Engineer: The target is UDP-N-acetylglucosamine 2-epimerase from a hydrothermal vent metagenome, possibly just one domain of it. Its sequence is MLGPVRQEVLSGYSNKSKFDKLNTKLKYFEDTQIVDDDYVQAATFSNTCRSKGVQGSHIDFLICAVAFRLKSEIFTTDNDFSYYEKHIPIQLFKM

The binder is an antibody Fv, with VH and VL each numbered sequentially along the chain. It starts as VH: EVKLEESGGGLVQPGGSMKLSCAASGFDVSRSFVDWVRQSPEKGLEWVAEIRRLSNEIAIHYAESVKGRFTVSRDDSKSSVYLQMNSLRAEDTGIYYCSGNLFEYWGQGTLVTVSA VL: QVVLTQSPGIMSASPGEKVTITCSASSSNGLMYWFQQKPGTSPKLWIYSIFYRASGVPARFRGSGSGTSYSLTISRMEAEDAATYYCQQLHDNVYTFGGGTKLEIK

Folding the sequences together gives this model.
């Protein structure tokens, strides 16, 4: 049984920082099996948030979908997730 | 082991009030979803309300059929969630369940009968 | 204002038979859940988010669907599968249940 799923997300300053930020997010999935249904779920979450004026990257919503499937909290410093949680059934880790 | 236990049901007249309790153990009501769901022979299962934690606030949502009449609250020190029901109607009659963690955990239910 | 329409309302199946229960939604892009309930007991989460079986649910149960059309399939009916099954959709922070399908063993 997989334990709680967590991701740390770091903000950046430039195009290099955007690349590093993406790499950090991609490492979230190195230890987590993504199933095909997670992509469908991510699209649903993205559509729900967009209908409420909240946009995010497809990788953000894939993180949300995997965490939802595993019933795990998301550990992140990316404030965008606080906007997602208002409209989709995710939970953010809080110390 | 997670346990949810509803209490506070009974017989009440139309227009009356009643407060249901959901006591939790093995489950932190302050960090997850808690939902009230009711059931009657006429309507089957019907979602009533949800309380959950957001990063900076608590979010509470109600079914349209109960909005303005029912209020959900939580007491973290008692590991409990409450459903205050006012202006009760016959159609509110049913078994009321509390459910936790997006419907993963369920209590046994408590019967509410609204009848003259 | 999502409306979920389950079909059929009641059905019977013999042991080993394939069973399909359907749920039509008035809205797409919602999450679809399935619940099992036996008389005198609380509902149990059975399938969450269209496809995922809850813990302890036998592999003979499969959820499927997209858009507004969803189904719960039992590849081969067993006596313990006799129960009422409810679909439920989450859309815009509001949950709606279907009317239920009572599945009886022959």
């Amino acid at each position: 049984m997989l334990g709680p799923v967590r991701q740390e997300v770091l903000s950046g300053y430039s195009n290099k920082s955007k690349f590093d930020k993406l790499n950090t997010k991609l490492k979230y999935f190195e230890d987590t099996q993504i199933v095909d249904d997670d992509y469908v779920q991510a699209a649903t979450f993205s559509n729900t948030c967009r209908s409420k004026g909240v946009q995010g990257s497809h990788i953000d919503f894939l993180i949300c979908a995997v965490a939802f499937r595993l019933k795990s909290e998301i550990f992140t410093t990316d404030n965008d997730f606080s906007y997602y949680e208002k409209h989709i059934p995710i939970q953010l880790f809080k110390m | 082991e997670v346990k949810l236990e509803e209490s506070g049901g009974g017989l009440v007249q139309p227009g009356g009030s009643m407060k249901l309790s959901c006591a939790a153990s093995g489950f932190d009501v302050s960090r997850s979803f808690v939902d009230w769901v009711r059931q009657s022979p006429e309507k089957g299962l019907e979602w009533v309300a949800e309380i959950r934690r957001l990063s900076n606030e608590i979010a509470i949502h109600y079914a349209e059929s109960v909005k303005g009449r029912f209020t959900v609250s939580r007491d973290d020190s008692k590991s409990s969630v409450y459903l205050q029901m006012n202006s009760l109607r016959a159609e509110d009659t049913g078994i009321y369940y509390c459910s936790g963690n997006l419907f993963e955990y369920w209590g046994q239910g408590t019967l509410v009968t609204v009848s003259a | 204002q999502v409306v979920l329409t389950q079909s059929p309302g009641i059905m019977s199946a013999s042991p080993g038979e394939k069973v399909t229960i359907t749920c039509s939604a008035s809205s797409s892009n919602g999450l679809m859940y399935w619940f099992q309930q036996k008389p005198g007991t609380s509902p149990k989460l059975w399938i969450y988010s269209i496809f995922y079986r809850a813990s302890g649910v036998p592999a003979r149960f499969r959820g499927s669907g997209s858009g507004t059309s969803y189904s719960l399939t039992i590849s081969r009916m067993e006596a313990e599968d006799a129960a009422t099954y409810y679909c439920q959709q989450l859309h815009d922070n509001v949950y709606t249940f279907g009317g239920g399908t009572k599945l009886e063993i022959k």

Where does it sit?

Analyst: VL lies against a helical face that includes the target's Asp37, Gln41, Phe68 and Arg69. VH mainly follows the target from Glu85 through a loop to Lys94, and also reaches Lys71 and Glu73. Every structure and binding outcome here is a computed prediction, not a measurement.

Engineer: The first substitution is VH R31I, in CDR-H1. Arg31 forms a salt bridge with the target's Glu73 and a hydrogen bond to the backbone of Lys94. Which direction does binding move?

Analyst: Downward, in the prediction. Isoleucine only grazes Glu73 and Gln91, and VH Ser55 loses its backbone bond to Lys94. A hydrocarbon side chain presumably cannot replace arginine's charge and hydrogen bond donors. The starting design remains the parent sequence, the best so far and the base for the next step.

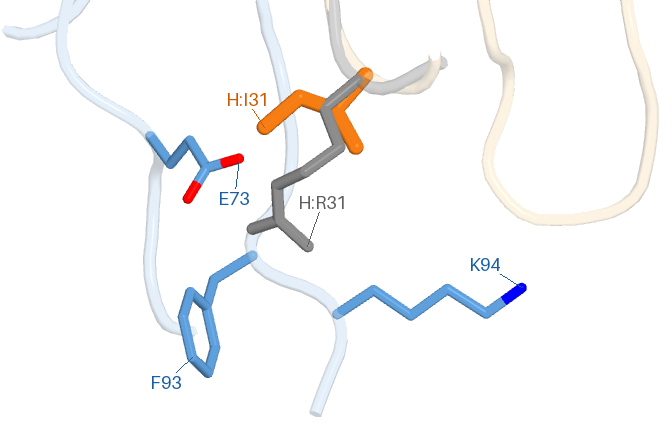
VH R31I near the target's Glu73, Phe93 and Lys94, with the old side chain gray, the new one orange and target residues blue. The close-ups each come from a single predicted structure, whose polar contacts are dashed; the description keeps to bonds found in a majority of the models.

Engineer: VL Ser49, in CDR-L2, hydrogen bonds to the target's Gln41 and rests against Phe68. If the binder carried S49D, would binding get stronger?

Analyst: No, it is predicted to weaken sharply, and no reliable pose emerges. A carboxylate may be costly to bury beside an aromatic ring, particularly with the target's acidic Asp37 and Asp38 nearby.

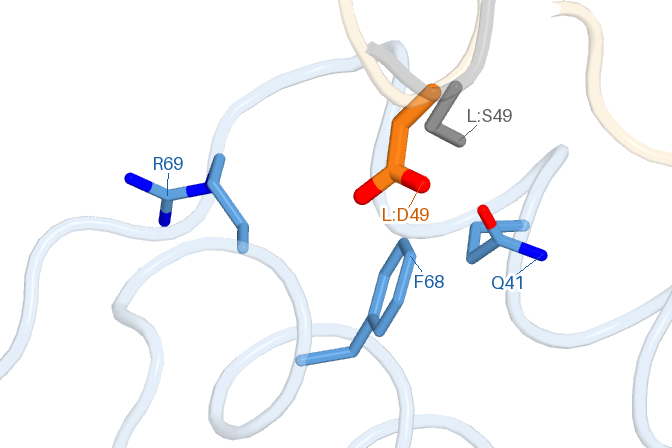
VL S49D laid onto the parent's pose, with the target's Gln41, Phe68 and Arg69.

Engineer: VH Arg52, in CDR-H2, hydrogen bonds to the target backbone at Glu85 and Ile90. Does R52N improve recognition?

Analyst: No, predicted recognition is much worse, and the binder cannot be placed with confidence. Asparagine can donate hydrogen bonds, but is probably too short to reach those carbonyls.

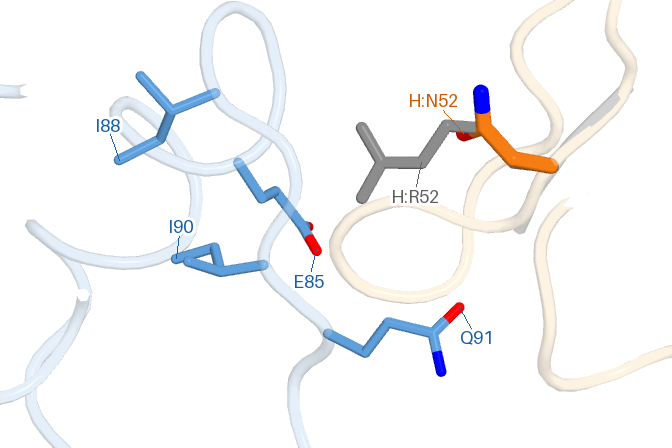
VH R52N laid onto the parent's pose, with the target's Glu85, Ile88, Ile90 and Gln91.

Engineer: Take VH R31H + VL F51Q. Arg31 holds the target's Glu73 and Lys94, while Phe51, in CDR-L2, leans on Asp37. Is this variant likely to gain or lose affinity?

Analyst: Likely to lose a great deal, and its pose is uncertain. Histidine is shorter than arginine and mostly uncharged, so the salt bridge may be gone, but the two substitutions cannot be judged separately.

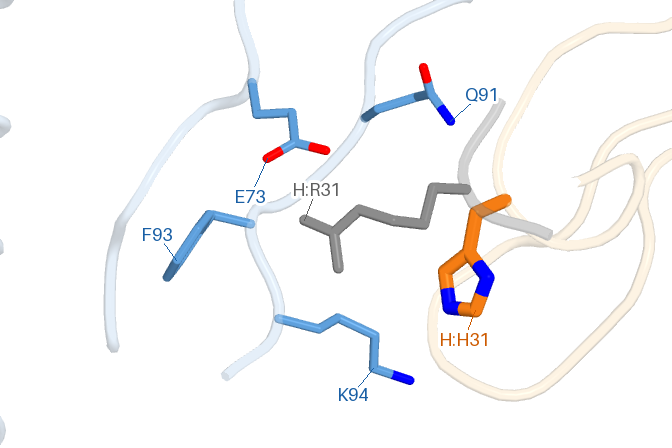
VH R31H, one of the pair, near the target's Glu73, Gln91, Phe93 and Lys94.

Engineer: Next is VH S55P + L102G. Ser55, in CDR-H2, bonds through its backbone to the target's Glu85 and Lys94, and through its hydroxyl to Glu85. Leu102, in CDR-H3, lies against Phe68 and Pro89. Is binding lower or higher?

Analyst: Far lower, as modelled, with no dependable pose. Proline has no backbone NH to donate, and glycine has no side chain to cover Phe68. Either loss could be responsible.

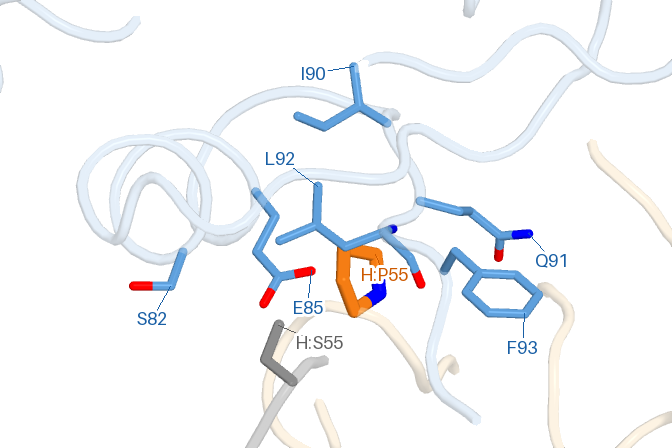
VH S55P laid onto the parent's pose, with target residues including Glu85, Ile90 and Leu92.

Engineer: VH Asn101, in CDR-H3, just brushes the target's Lys71, and VL Phe51 meets Asp37. Characterise the effect of VH N101T + VL F51Y.

Analyst: Strongly unfavourable in the prediction, which settles on no trustworthy arrangement. The original contacts do not explain so large a loss from such modest changes, and neither substitution is isolated. The starting design is still the parent sequence.

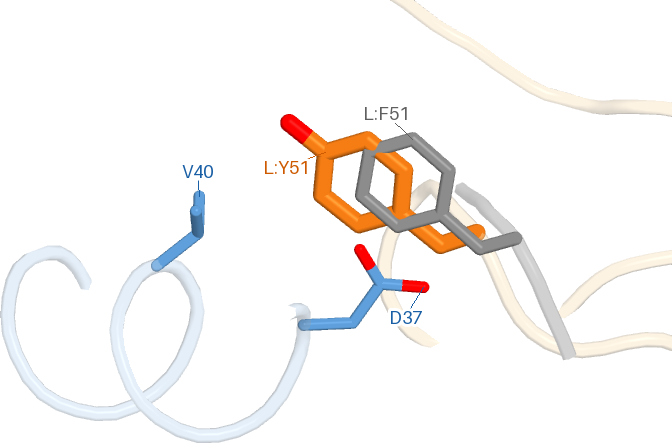
VL F51Y, one of the pair, beside the target's Asp37 and Val40.

Engineer: Back to VH Ser55, with its hydroxyl bond to the target's Glu85 and backbone bonds to Glu85 and Lys94. Which way does binding move with S55Y?

Analyst: Upward, by prediction. Tyrosine gives up the side-chain bond but keeps the backbone bonds, and lays its ring against Leu92 and Lys94. Covering leucine and the aliphatic part of lysine plausibly outweighs the loss. Elsewhere, VL Tyr52 picks up Gln41 and Phe68 while losing its bond to the Asp38 backbone. S55Y enters the parent sequence.

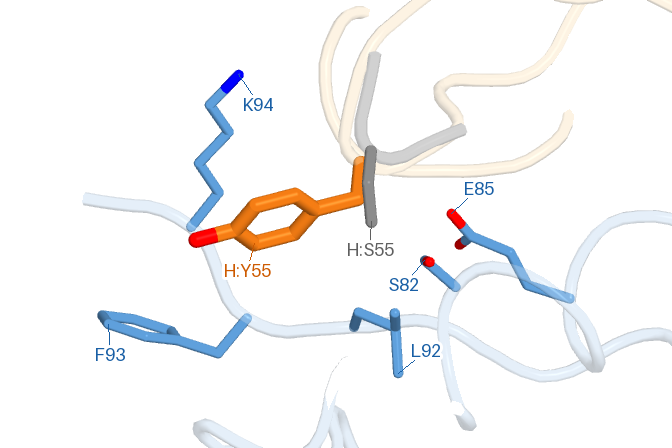
VH S55Y among the target's Ser82, Glu85, Leu92, Phe93 and Lys94.

Engineer: VH Leu102 sits against the target's Phe68 and Pro89. Would L102Q strengthen binding?

Analyst: Yes, it is expected to get stronger. Glutamine still contacts Phe68 and adds a hydrogen bond to the Pro89 backbone. Its amide apparently satisfies a carbonyl that leucine can only sit beside. L102Q is carried forward too.

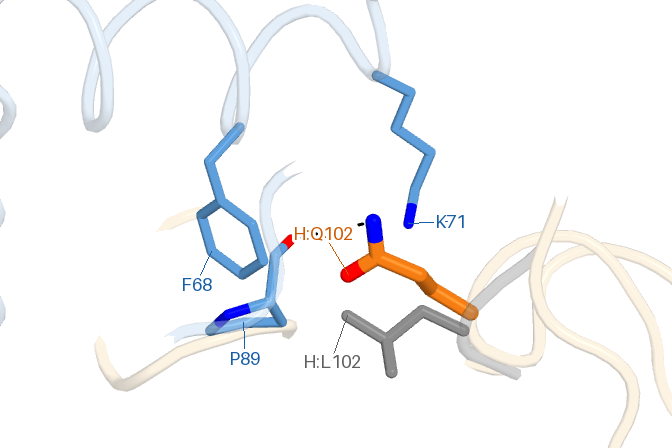
VH L102Q with the target's Phe68, Lys71 and Pro89.

Engineer: VL Phe51 now touches the target's Asp37 and Val40. Does F51N improve recognition?

Analyst: No, predicted recognition is about the same. Asparagine hydrogen bonds to Asp37, and VL Leu31 gains contact with Thr44, which looks like an even trade for the ring's packing. The parent sequence keeps Phe51.

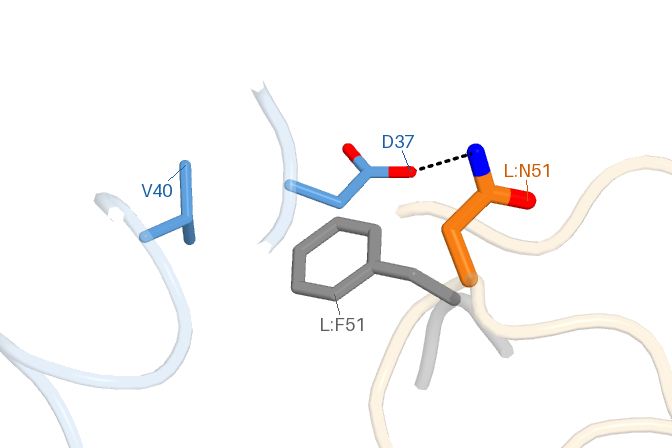
VL F51N beside the target's Asp37 and Val40.

Engineer: VH Glu104, in CDR-H3, has only a glancing contact with the target's Lys71. Is E104W likely to gain or lose affinity?

Analyst: Likely to lose heavily, and the modelled complex becomes unreliable. Tryptophan removes a negative charge near the lysine, and its bulk may disturb the base of the loop.

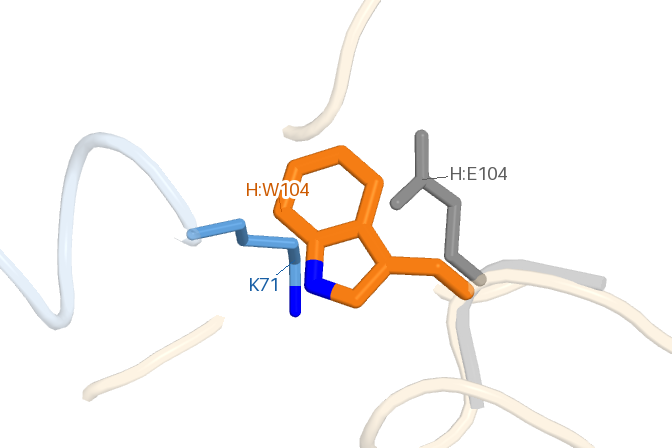
VH E104W laid onto the parent's pose, with the target's Lys71.

Engineer: Consider VH Y55W + VL S49L. Tyr55 covers the target's Leu92 and Lys94 and makes backbone bonds to Glu85 and Lys94. Ser49 bonds to Gln41 beside Phe68. Is binding lower or higher?

Analyst: Much lower in the prediction, without a credible pose. Both side chains grow, and leucine lacks serine's hydroxyl. Together with S49D, this hints that VL position 49 needs to stay small, but tryptophan's share is unknown.

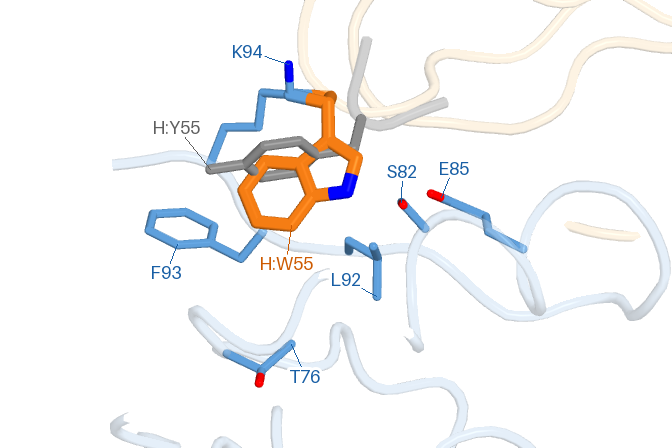
VH Y55W, one of the pair, with target residues including Glu85, Leu92 and Lys94.

Engineer: VH Leu54, in CDR-H2, rests on the target's Glu85. Characterise L54Q.

Analyst: Very unfavourable, as computed. Glutamine contacts Glu85 and Lys86 and hydrogen bonds to their backbone, while VH Tyr55 leaves Lys94 and touches Ser82. That shift may cost something, but the contacts do not account for so large a drop. New hydrogen bonds are no guarantee of a better design.

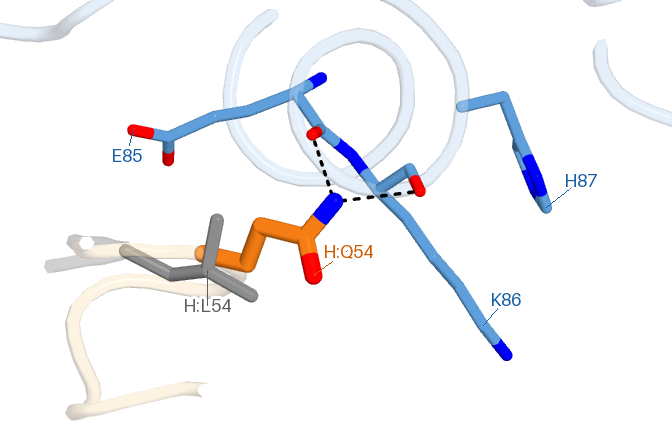
VH L54Q beside the target's Glu85, Lys86 and His87.

Engineer: VL Asn93, in CDR-L3, hydrogen bonds to the backbone of the target's Lys86. Where does binding go with N93G?

Analyst: The prediction points downward. Glycine makes no lasting contact with the target, so the lost bond is a likely cause, perhaps along with a floppier loop.

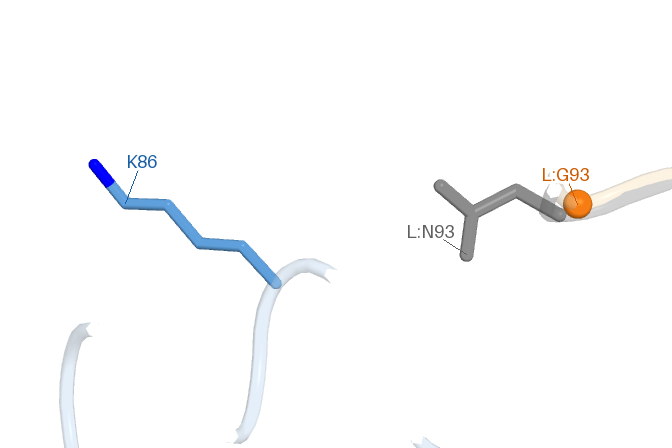
VL N93G near the target's Lys86.

Engineer: VH Glu104 only skims the target's Lys71, and VL Ile50, in CDR-L2, has no consistent target contact. With VH E104D + VL I50P, would binding get stronger?

Analyst: Yes, stronger binding is predicted. Asp104 forms a salt bridge with Lys71, and Pro50 nestles against Asp37, Val40 and Gln41. Within VL, Leu31 gains Thr44 and Tyr33 gains Phe68, while Phe51 lets go of Val40 and Tyr52 of Gln41. The shorter acid may position its charge better, and proline may fit the loop to the helix, but neither can take the credit alone. Both join the parent sequence.

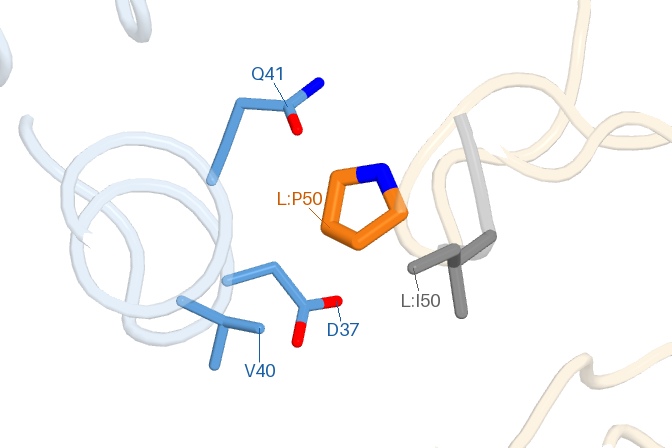
VL I50P, one of the pair, against the target's Asp37, Val40 and Gln41.

Engineer: VH Arg52 still bonds to the target backbone at Glu85 and Ile90. Does R52G improve recognition?

Analyst: No, modelled recognition worsens greatly. Glycine has no stable contact and the binder shifts. In VH, Arg31 loses its bond to Lys94, Ser32 its bond to Gln91, and Phe33 its contact with Pro89. Taken with R52N, this suggests that the long arginine anchors the neighbouring contacts as well as its own.

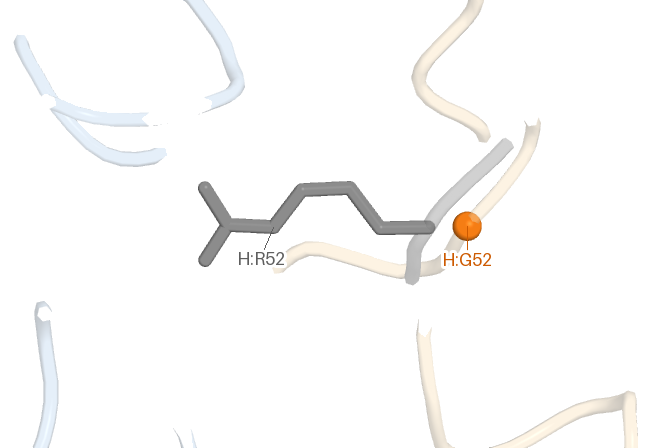
VH R52G, with the old binder laid onto the new pose and no target residue close enough to draw.

Engineer: VL Leu90, in CDR-L3, lies against the target's Pro89. Is L90F likely to gain or lose affinity?

Analyst: Likely neither; predicted affinity roughly holds. Phenylalanine only grazes His87 and Pro89, and VH Ser32 loses its bond to Gln91. The larger ring seems to offer no advantage, and Leu90 stays.

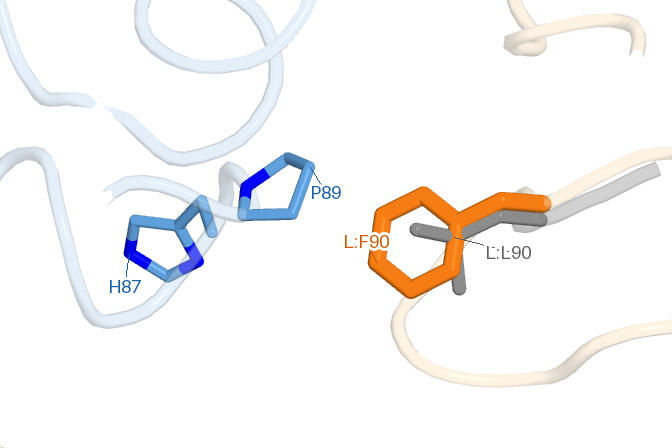
VL L90F near the target's His87 and Pro89.

Engineer: VH Phe33, in CDR-H1, covers the target's Pro89 and Gln91. Is binding lower or higher after F33L?

Analyst: Neither; it is computed to be essentially the same. Leucine makes no persistent contact, but VH Arg52 gains a bond to the Ile88 backbone, which may compensate. The parent sequence keeps Phe33.

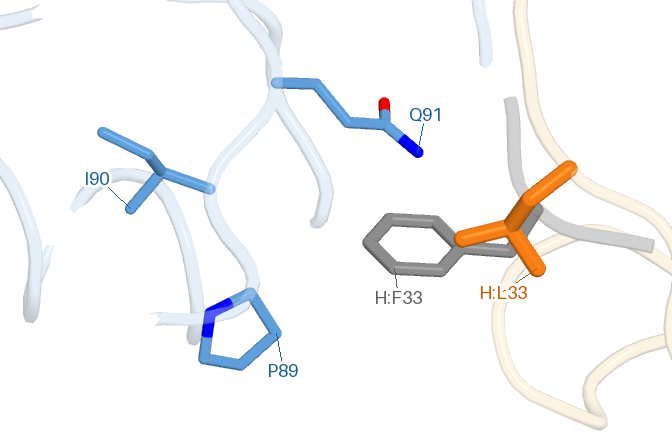
VH F33L near the target's Pro89, Ile90 and Gln91.

Engineer: Which design is best overall?

Analyst: The one carrying VH S55Y + L102Q + E104D and VL I50P. It is predicted to bind far better than the starting design, with a confidently modelled interface. Its sequence is VH: EVKLEESGGGLVQPGGSMKLSCAASGFDVSRSFVDWVRQSPEKGLEWVAEIRRLYNEIAIHYAESVKGRFTVSRDDSKSSVYLQMNSLRAEDTGIYYCSGNQFDYWGQGTLVTVSA VL: QVVLTQSPGIMSASPGEKVTITCSASSSNGLMYWFQQKPGTSPKLWIYSPFYRASGVPARFRGSGSGTSYSLTISRMEAEDAATYYCQQLHDNVYTFGGGTKLEIK

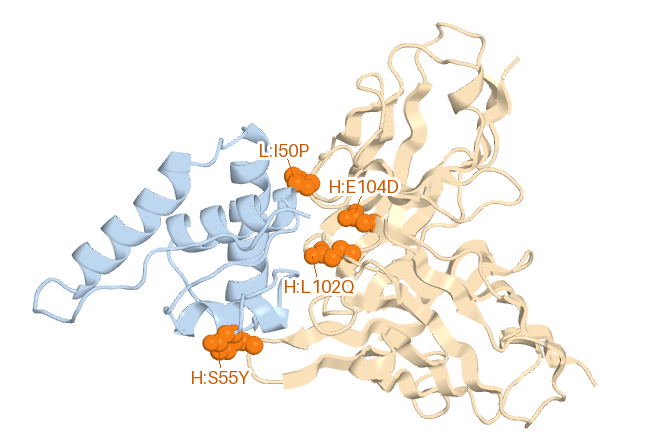
The whole final complex, with the target pale blue, the binder pale orange and side chains that differ from the start as orange spheres.

Engineer: So what does this target want from a binder?

Analyst: The predictions favour hydrogen bonds to the exposed target backbone from Glu85 to Lys94. These come from the long arginine at VH 52, glutamine at VH 102, asparagine at VL 93 and the backbone of VH 55, where a tyrosine ring also covers Leu92 and Lys94. They also favour complementary charges: VH Arg31 facing Glu73, and VH Asp104 facing Lys71. VH Arg53 with Glu73 and VL Asp92 with Lys52 fit that pattern, though neither is varied.

On the helical face, they favour a small, neutral serine at VL 49 for Gln41, with proline beside it, whose support comes only jointly with Asp104. VH 33, VL 51 and VL 90 each tolerate an alternative without benefit. They argue against shortening VH Arg52, removing the charge of VH Arg31 or the side chain of VL Asn93, and placing an acid at VL 49, tryptophan at VH 104 or glutamine in place of VH Leu54.